Antibody substitutions against a Polynucleobacter winged helix protein

The target is a winged helix DNA-binding domain-containing protein from Polynucleobacter, possibly a single domain of it (residues unprefixed): MGNTYLRFFRLMSAINNPAFPTLDDTSRKILEVVSAEAYLSNRYLTVKQLIEMNALGSKANLHSRLLGLVESGYIKLVPQSDARYKDIIPTAKTKKYFDTLSKAIKKSLEA

The starting antibody Fv (heavy chain H: and light chain L:, each numbered sequentially) is: VH: QVQLQQSGAEVKKPGESLKISCEASGYSFTSGWIGWVRQMPGKGLEWMGIIYPGDSYKRYSPPFQGQVTITADRSITTAYLEWSSLKASDTAMYYCARINLSGDNWILDPWGQGTLVTVSS VL: DIQMTQSPDSLAVSLGERATINCESSQTLYDDLNDKNYLAWYQQKPGQPPKLLISWASDRASGVPDRFSGSGSGTSFTLTISSLQAEDVAVYYCQQYFSTPWTFGQGTRLEIK

Here is the predicted structure of the unmutated complex.
Amino acid sequence: MGNTYLRFFRLMSAINNPAFPTLDDTSRKILEVVSAEAYLSNRYLTVKQLIEMNALGSKANLHSRLLGLVESGYIKLVPQSDARYKDIIPTAKTKKYFDTLSKAIKKSLEA
Amino acid sequence: QVQLQQSGAEVKKPGESLKISCEASGYSFTSGWIGWVRQMPGKGLEWMGIIYPGDSYKRYSPPFQGQVTITADRSITTAYLEWSSLKASDTAMYYCARINLSGDNWILDPWGQGTLVTVSS
Amino acid sequence: DIQMTQSPDSLAVSLGERATINCESSQTLYDDLNDKNYLAWYQQKPGQPPKLLISWASDRASGVPDRFSGSGSGTSFTLTISSLQAEDVAVYYCQQYFSTPWTFGQGTRLEIK
């Protein structure tokens, strides 16, 4: 019967599945956290809220990775009227990314 | 090689409608922002608004909210600025610009060549 | 809204001399999030669209000559042209991108004396 998580892990491998974009571990974690809040909780994290999540990494590293996700088109930053806060909003590219992962989870269950 | 090509100069009368265009090339149109800037004759620069063509999300600077409409057509990588009823005070140069998000900044680079709109009776 | 005030409104400087343009914001443009000042400088030559010169208060854009430098922090910023050349005749604008609405200074006209 094999382990379902290990089958999923193999499907997630960027080397073995060209449908998955190449993201480093920190960028992927940021995208997961931001997207879970947006899609499951119907609210957007701000840049300030994200970079203060020290379990994910240092402020400087998180901010750098966040800007990389902006450059790559996974998220957009939308300024609030208060200049200190910018909302992190997942794009359609992000939705497609997680839809692809969701298909991999379903496939791992069917084996 | 990012380029923004704007539509030509316009001469209009008060009350007429107008839609000017900004055709983008050389980058992923749906992954970036386009901004519009007004420059009244002999005056400085005023930010009018921005659009994210990927989903048509837009924001207007407060003086322009309800005064103009910003749209985009992803199929021809073109952004638009539209007036339903022009006023003489709309006489100005209008620029589109790409918002260069390198490093979380909202700078304008590059700029289109500008579209001169003249509104007179 | 953050008001941006440039000084002087115009200046004339001899070829090869230093030109200094100041920009003051009504609020700080410093963000401790990334330790950066959210200020840009643009050059607009006669009959041309604006062109980006400086971002983050001090970072020259690609292709901008070394004679252009930006400095300052918080609410007070300076654009310096160390050795004025004929092609530098233009109007110069500062812009804040710290908060919406993003605003520009009124412009500084630079002429050859």

All structures and effects on binding are computed estimates, and none has been tested experimentally.

The first variant, H:S31T in CDR-H1, is predicted to leave binding essentially unchanged. Serine only grazes the target's Gly73, whereas threonine, with its extra methyl group, rests against it. Elsewhere, H:Asp104 gains a salt bridge to Lys86 and H:Tyr57 loses contact with Lys76. The starting design remains the baseline.

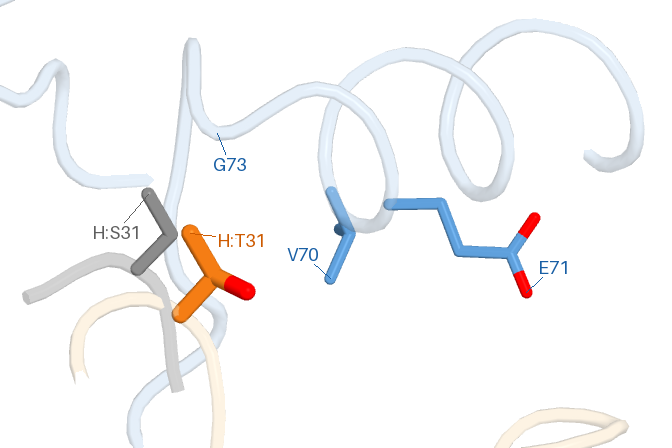
H:S31T near Val70, Glu71 and Gly73, with the old side chain gray, the new one orange and target residues blue. In every panel, a dashed line is a polar contact in that particular model; the text follows the consensus of the predictions, so the two can differ.

H:Y52I in CDR-H2 is computed to be strongly unfavorable and is dropped. The tyrosine lies against Lys76 and Thr91, but with isoleucine the complex cannot be modeled reliably. A broad ring probably covers the lysine's long hydrocarbon stem better than a short, branched side chain can.

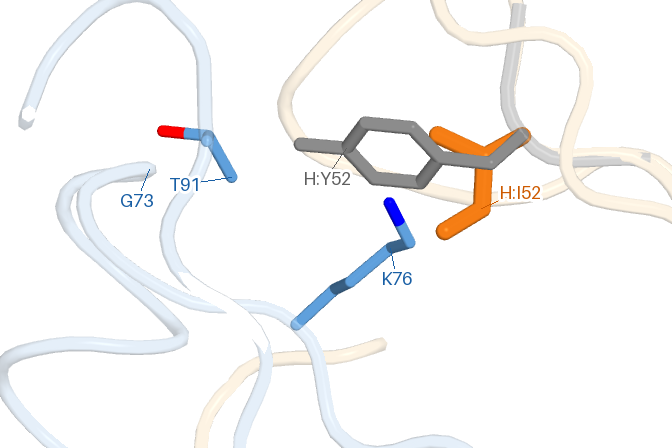
H:Y52I, overlaid on the earlier pose, with Gly73, Lys76 and Thr91.

With L:F98L in CDR-L3, expected binding stays about the same. Phenylalanine barely reaches Ala83, while the leucine forms a main-chain hydrogen bond with it and packs against Arg84. The loss of contact between L:Thr100 and Pro79 may offset these gains. The baseline keeps phenylalanine.

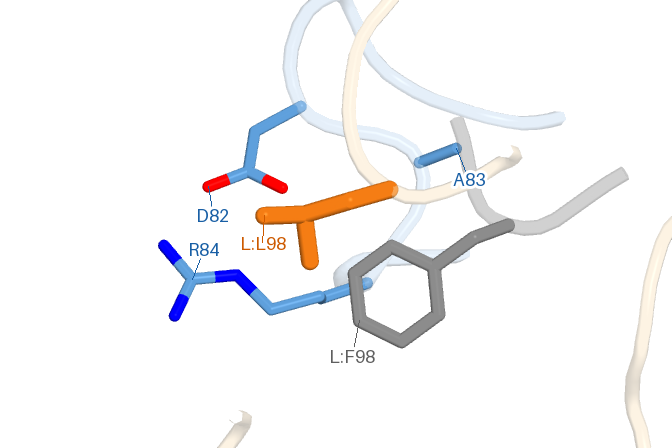
L:F98L beside Asp82, Ala83 and Arg84.

H:D104Y in CDR-H3 is predicted to boost binding and becomes the new baseline. Aspartate contacts only Lys86. Tyrosine retains that contact, reaches Val47, His63, Leu66, Leu67 and Leu77, and hydrogen-bonds to His63. This largely hydrophobic patch likely suits an aromatic ring with a polar tip better than a small, charged group. The gain comes even though L:Thr100 no longer packs on Pro79.

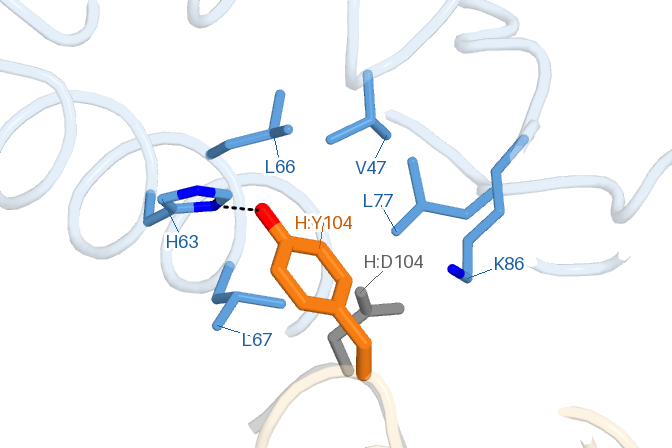
H:D104Y among Val47, His63, Leu66, Leu67, Leu77 and Lys86.

Combining H:S31T, H:Y52W and L:T100I gives a variant expected to be a stronger binder, and all three are carried forward. H:Thr31 settles against Glu71, which serine only brushed. H:Trp52 keeps the Lys76 contact but gives up Thr91. In CDR-L3, L:Ile100 preserves a main-chain hydrogen bond with Ser81 and adds packing on Pro79 and Ser81, as suits a more hydrophobic side chain. H:Trp33, H:Tyr104 and H:Trp106 also gain hydrogen bonds to the target's backbone, although H:Trp106 moves off Leu77. This variant alone cannot apportion the credit.

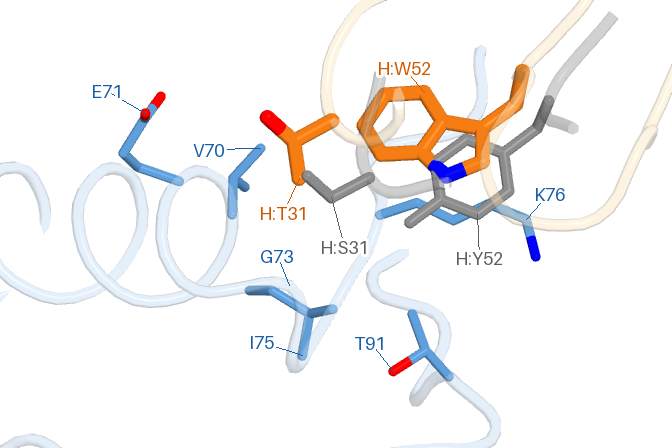
H:Y52W and H:S31T with Val70, Glu71, Gly73, Ile75, Lys76 and Thr91.

L:L33Y in CDR-L1 is computed to be neutral, so leucine stays. Both residues pack on Lys48, and tyrosine extends to Glu52 and hydrogen-bonds with it. Such a bond may do little more than replace those each partner would make with water.

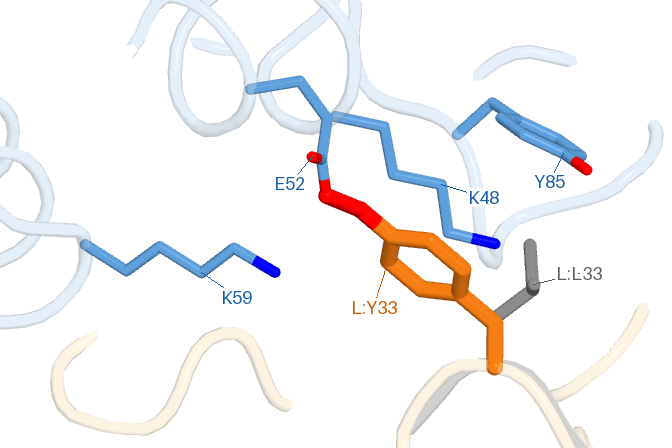
L:L33Y with Lys48, Glu52, Lys59 and Tyr85.

The CDR-H3 substitution H:W106L is predicted to diminish binding sharply and is not kept. Leucine still touches Pro79 and Lys86, but it has no counterpart to the indole NH and loses the hydrogen bond to the Ala83 backbone. H:Tyr104 also loses its Lys86 packing and its bond to the His63 backbone while picking up Leu66, and L:Trp102 parts from Ala83. The tryptophan therefore seems to brace its neighbors as well as contact the target.

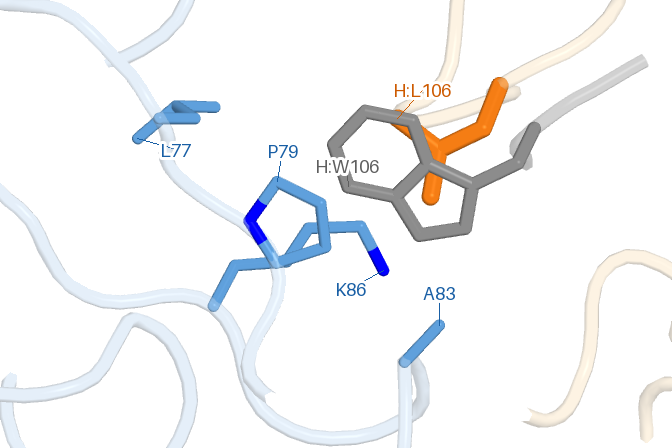
H:W106L with Leu77, Pro79, Ala83 and Lys86.

Together, H:Y57V, L:F98P and L:I100R are computed to be highly unfavorable, and the baseline stands. No trustworthy pose emerges. In the baseline, H:Tyr57 of CDR-H2 covers Lys76 and Val78, while L:Phe98 and L:Ile100 hold the target's loop through main-chain bonds to Ala83 and Ser81. Valine shortens the reach, proline restricts the backbone and removes its NH, and arginine puts charge beside Pro79. Any of these could be responsible.

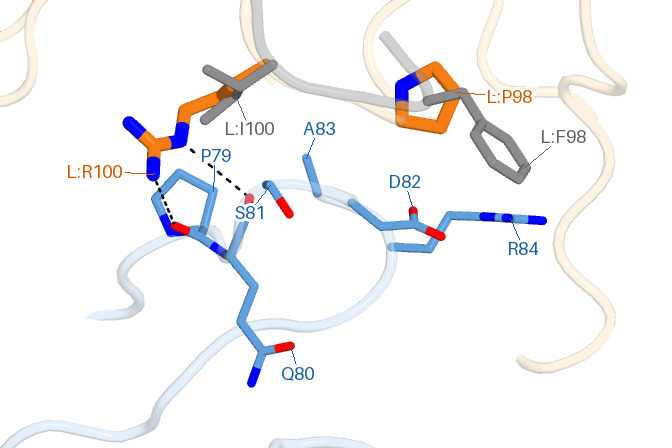
L:I100R and L:F98P along the target segment from Pro79 to Arg84.

H:S28D in CDR-H1 is expected to make a weaker binder and is set aside. Serine skims Glu71, and aspartate has no persistent target contact. Bringing an acid near Glu71 may contribute, but so faint a contact does not explain the result well.

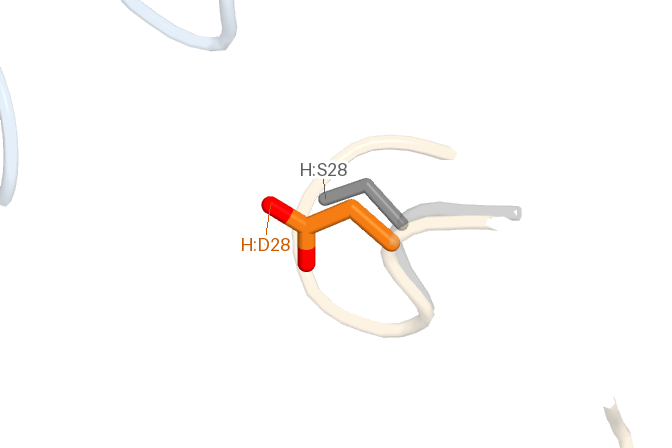
H:S28D, with the old binder overlaid on the new pose and no target residue close enough to draw.

A variant carrying H:W33L, L:Y38P and L:W102E is predicted to diminish binding severely and is discarded. Its placement on the target is uncertain. It removes three aromatic residues: H:Trp33 of CDR-H1, which bonds to the Leu77 backbone and packs on Val78; L:Tyr38 of CDR-L1, which lies against Arg84; and L:Trp102 of CDR-L3, which covers Pro79 and Ala83. Lost ring surface is a plausible cause, though the individual effects are unknown.

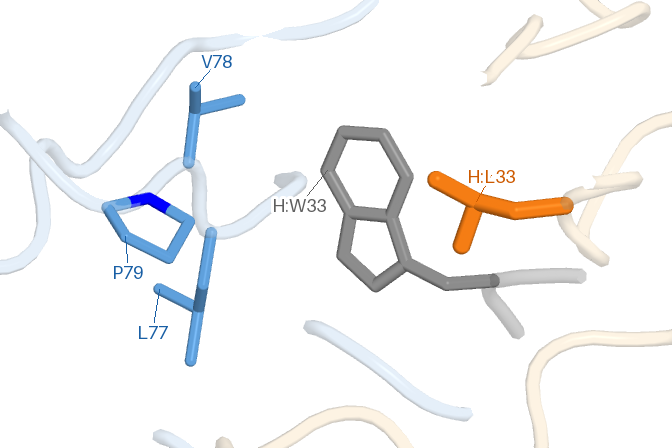
H:W33L beside Leu77, Val78 and Pro79.

H:W33S, H:Y104F and L:F98E jointly yield what is expected to be a much weaker binder, so none is adopted. There is no dependable model of this complex. Serine is too short to stand in for H:Trp33, phenylalanine lacks the hydroxyl that H:Tyr104 offers His63, and glutamate replaces the L:Phe98 ring lying on Arg84. The value of the hydroxyl cannot be separated from the other changes.

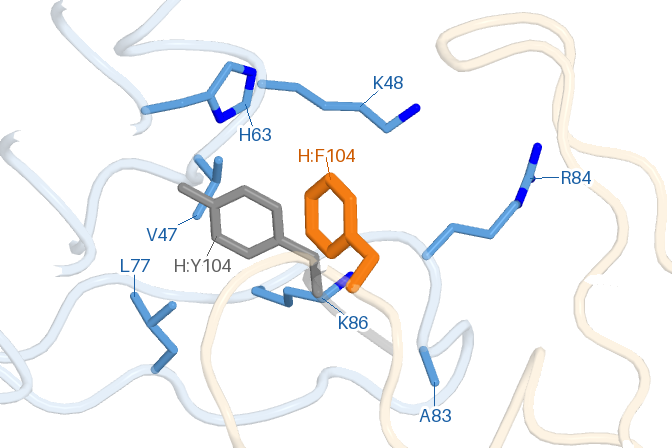
H:Y104F, overlaid on the earlier pose, with Val47, Lys48, His63, Leu77, Ala83, Arg84 and Lys86.

The combination of H:S28T, H:D55E and L:Y38L is computed to be unfavorable, leaving the baseline in place. In CDR-H2, H:Glu55 keeps the aspartate's salt bridge to Lys76 and also reaches Thr91 and the Ala92 backbone. However, H:Thr28 loses the faint Glu71 contact despite being uncharged, and L:Leu38 scarcely touches Arg84, where tyrosine packed. The Arg84 salt bridge passes from L:Asp31 to L:Asp32, and both H:Trp106 and L:Trp102 lose interactions with Ala83. Disturbance around this target loop may outweigh the added contacts.

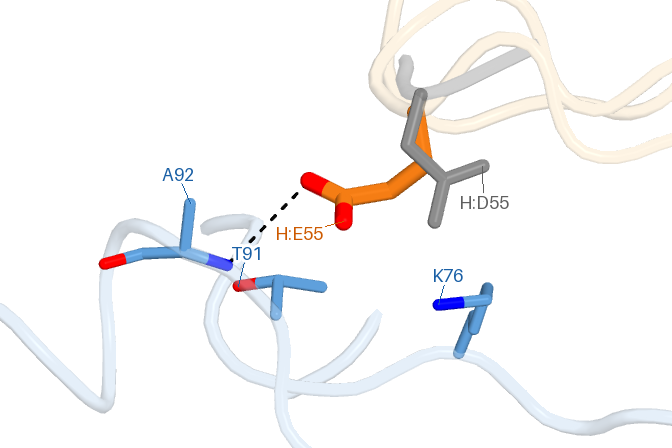
H:D55E with Lys76, Thr91 and Ala92.

H:L101F in CDR-H3 is predicted to diminish binding and is not retained. Leucine only just reaches Leu67, whereas phenylalanine packs on Val70. Some packing is gained elsewhere too, but the H:Tyr104 bond to the His63 backbone, the H:Trp106 bond to Ala83 and the L:Asp31 salt bridge to Arg84 all disappear. The larger ring may nudge the antibody away from these polar partners.

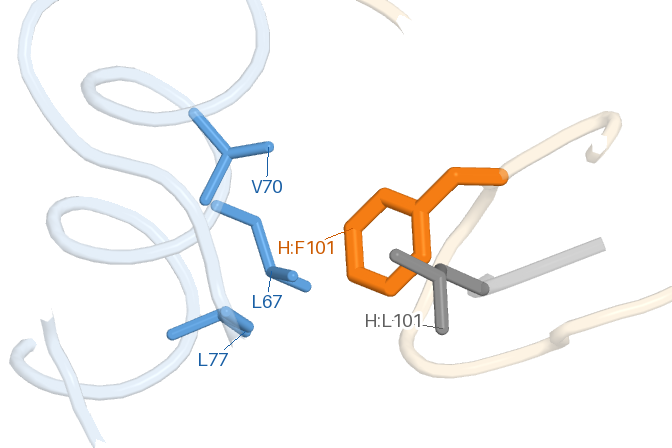
H:L101F near Leu67, Val70 and Leu77.

L:Y97T in CDR-L3 is computed to be favorable and joins the baseline. Neither residue has more than marginal contact with Ala83, and the gain appears elsewhere, as a hydrogen bond from H:Arg59 to Ser81. The effect is probably indirect, perhaps because a smaller side chain lets the surrounding loops settle.

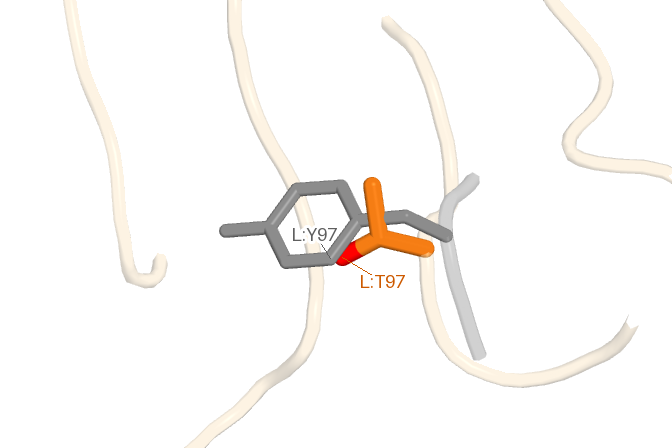
L:Y97T, with no target residue close enough to draw.

With H:D55Y, the antibody is expected to be a far weaker binder, so aspartate stays. The acid packs on Lys76 and forms a salt bridge with it, whereas the tyrosine variant gives no reliable pose. Glutamate preserved that bridge earlier, which suggests that the site calls for a negative charge, though tyrosine's bulk may also matter.

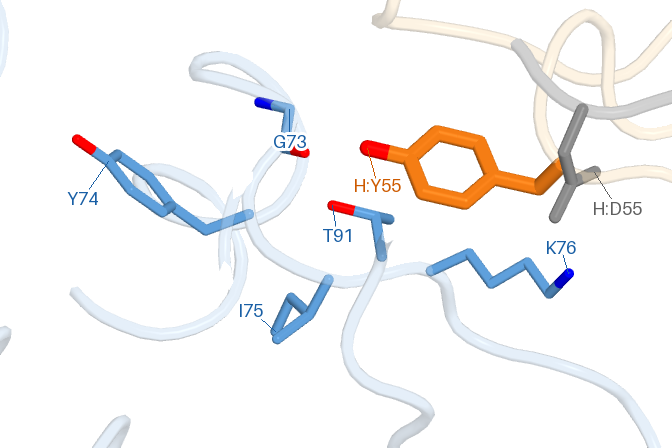
H:D55Y, overlaid on the earlier pose, with Gly73, Tyr74, Ile75, Lys76 and Thr91.

The reversion H:W52Y is predicted to diminish binding, and tryptophan is retained. Both rings pack on Lys76, but with tyrosine, H:Thr31 leaves Glu71, H:Arg59 loses its bond to Ser81 and H:Tyr104 loses its bond to the His63 backbone. This isolates one member of the earlier triple substitution and suggests that the larger ring helps seat the whole interface.

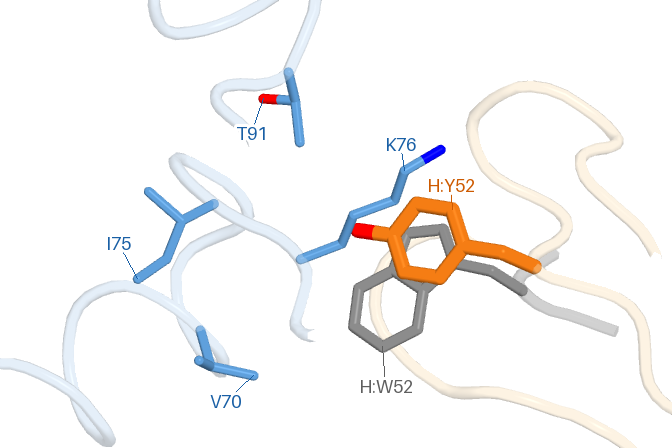
H:W52Y with Val70, Ile75, Lys76 and Thr91.

Introducing H:L101V, H:Y104L and L:D31W is computed to be very unfavorable, and the baseline is unchanged. H:Val101, like leucine, hardly touches Leu67. H:Leu104 still contacts His63, Leu67 and Lys86, but gives up Val47, Leu77 and the bond to the His63 backbone. In CDR-L1, L:Trp31 packs on Lys48, Arg84 and Tyr85 but forfeits the aspartate's salt bridges to the first two. A less well filled patch and lost charge pairing could both contribute.

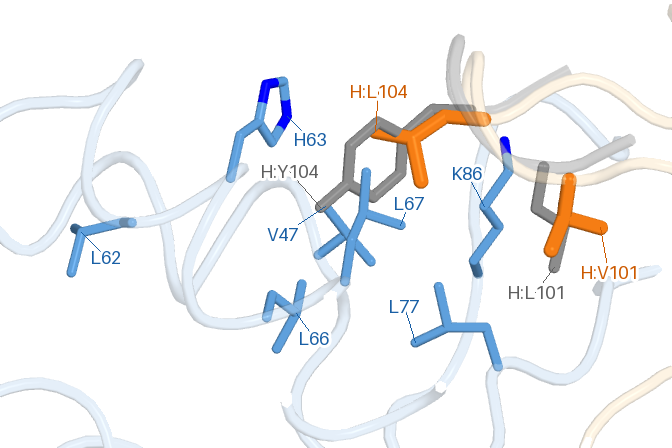
H:Y104L and H:L101V with Val47, Leu62, His63, Leu66, Leu67, Leu77 and Lys86.

The best design carries H:S31T, H:Y52W, H:D104Y, L:Y97T and L:T100I. It has a confidently modeled interface and is expected to be a much stronger binder than the starting antibody. Its sequence is: VH: QVQLQQSGAEVKKPGESLKISCEASGYSFTTGWIGWVRQMPGKGLEWMGIIWPGDSYKRYSPPFQGQVTITADRSITTAYLEWSSLKASDTAMYYCARINLSGYNWILDPWGQGTLVTVSS VL: DIQMTQSPDSLAVSLGERATINCESSQTLYDDLNDKNYLAWYQQKPGQPPKLLISWASDRASGVPDRFSGSGSGTSFTLTISSLQAEDVAVYYCQQTFSIPWTFGQGTRLEIK

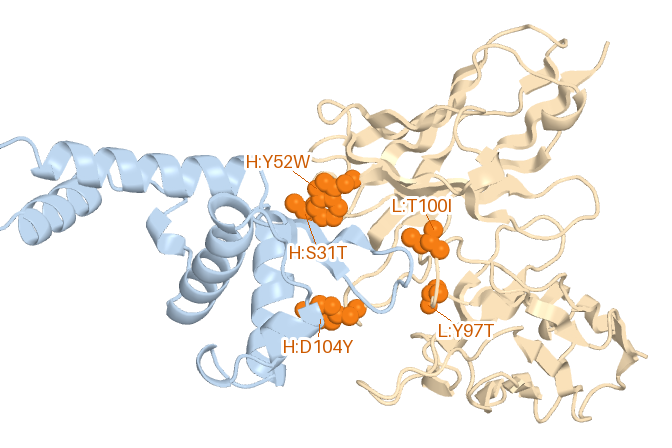
The final complex, with the target pale blue, the binder pale orange and side chains that differ from the start as orange spheres.

Against this target, the predictions favor large aromatic residues at key heavy-chain positions: tyrosine at H:104 for the patch around Val47, His63, Leu67 and Leu77, tryptophan at H:52 against Lys76, and tryptophan at H:106 against Pro79, Ala83 and Lys86. They also favor an acid at H:55 to pair with Lys76 and the smaller threonine at L:97. Evidence from combined substitutions, which is less certain, supports keeping H:Trp33 and H:Tyr57 along the Lys76 to Val78 strand, L:Ile100 and L:Trp102 on Pro79, and L:Asp31 and L:Tyr38 at Arg84.

The predictions argue against trading the key rings for smaller aliphatic side chains, replacing the acid at H:55 with tyrosine, adding an acid at H:28 or enlarging H:101 to phenylalanine. Extra contacts alone are not enough, particularly when they come at the expense of existing salt bridges and hydrogen bonds to the target's backbone.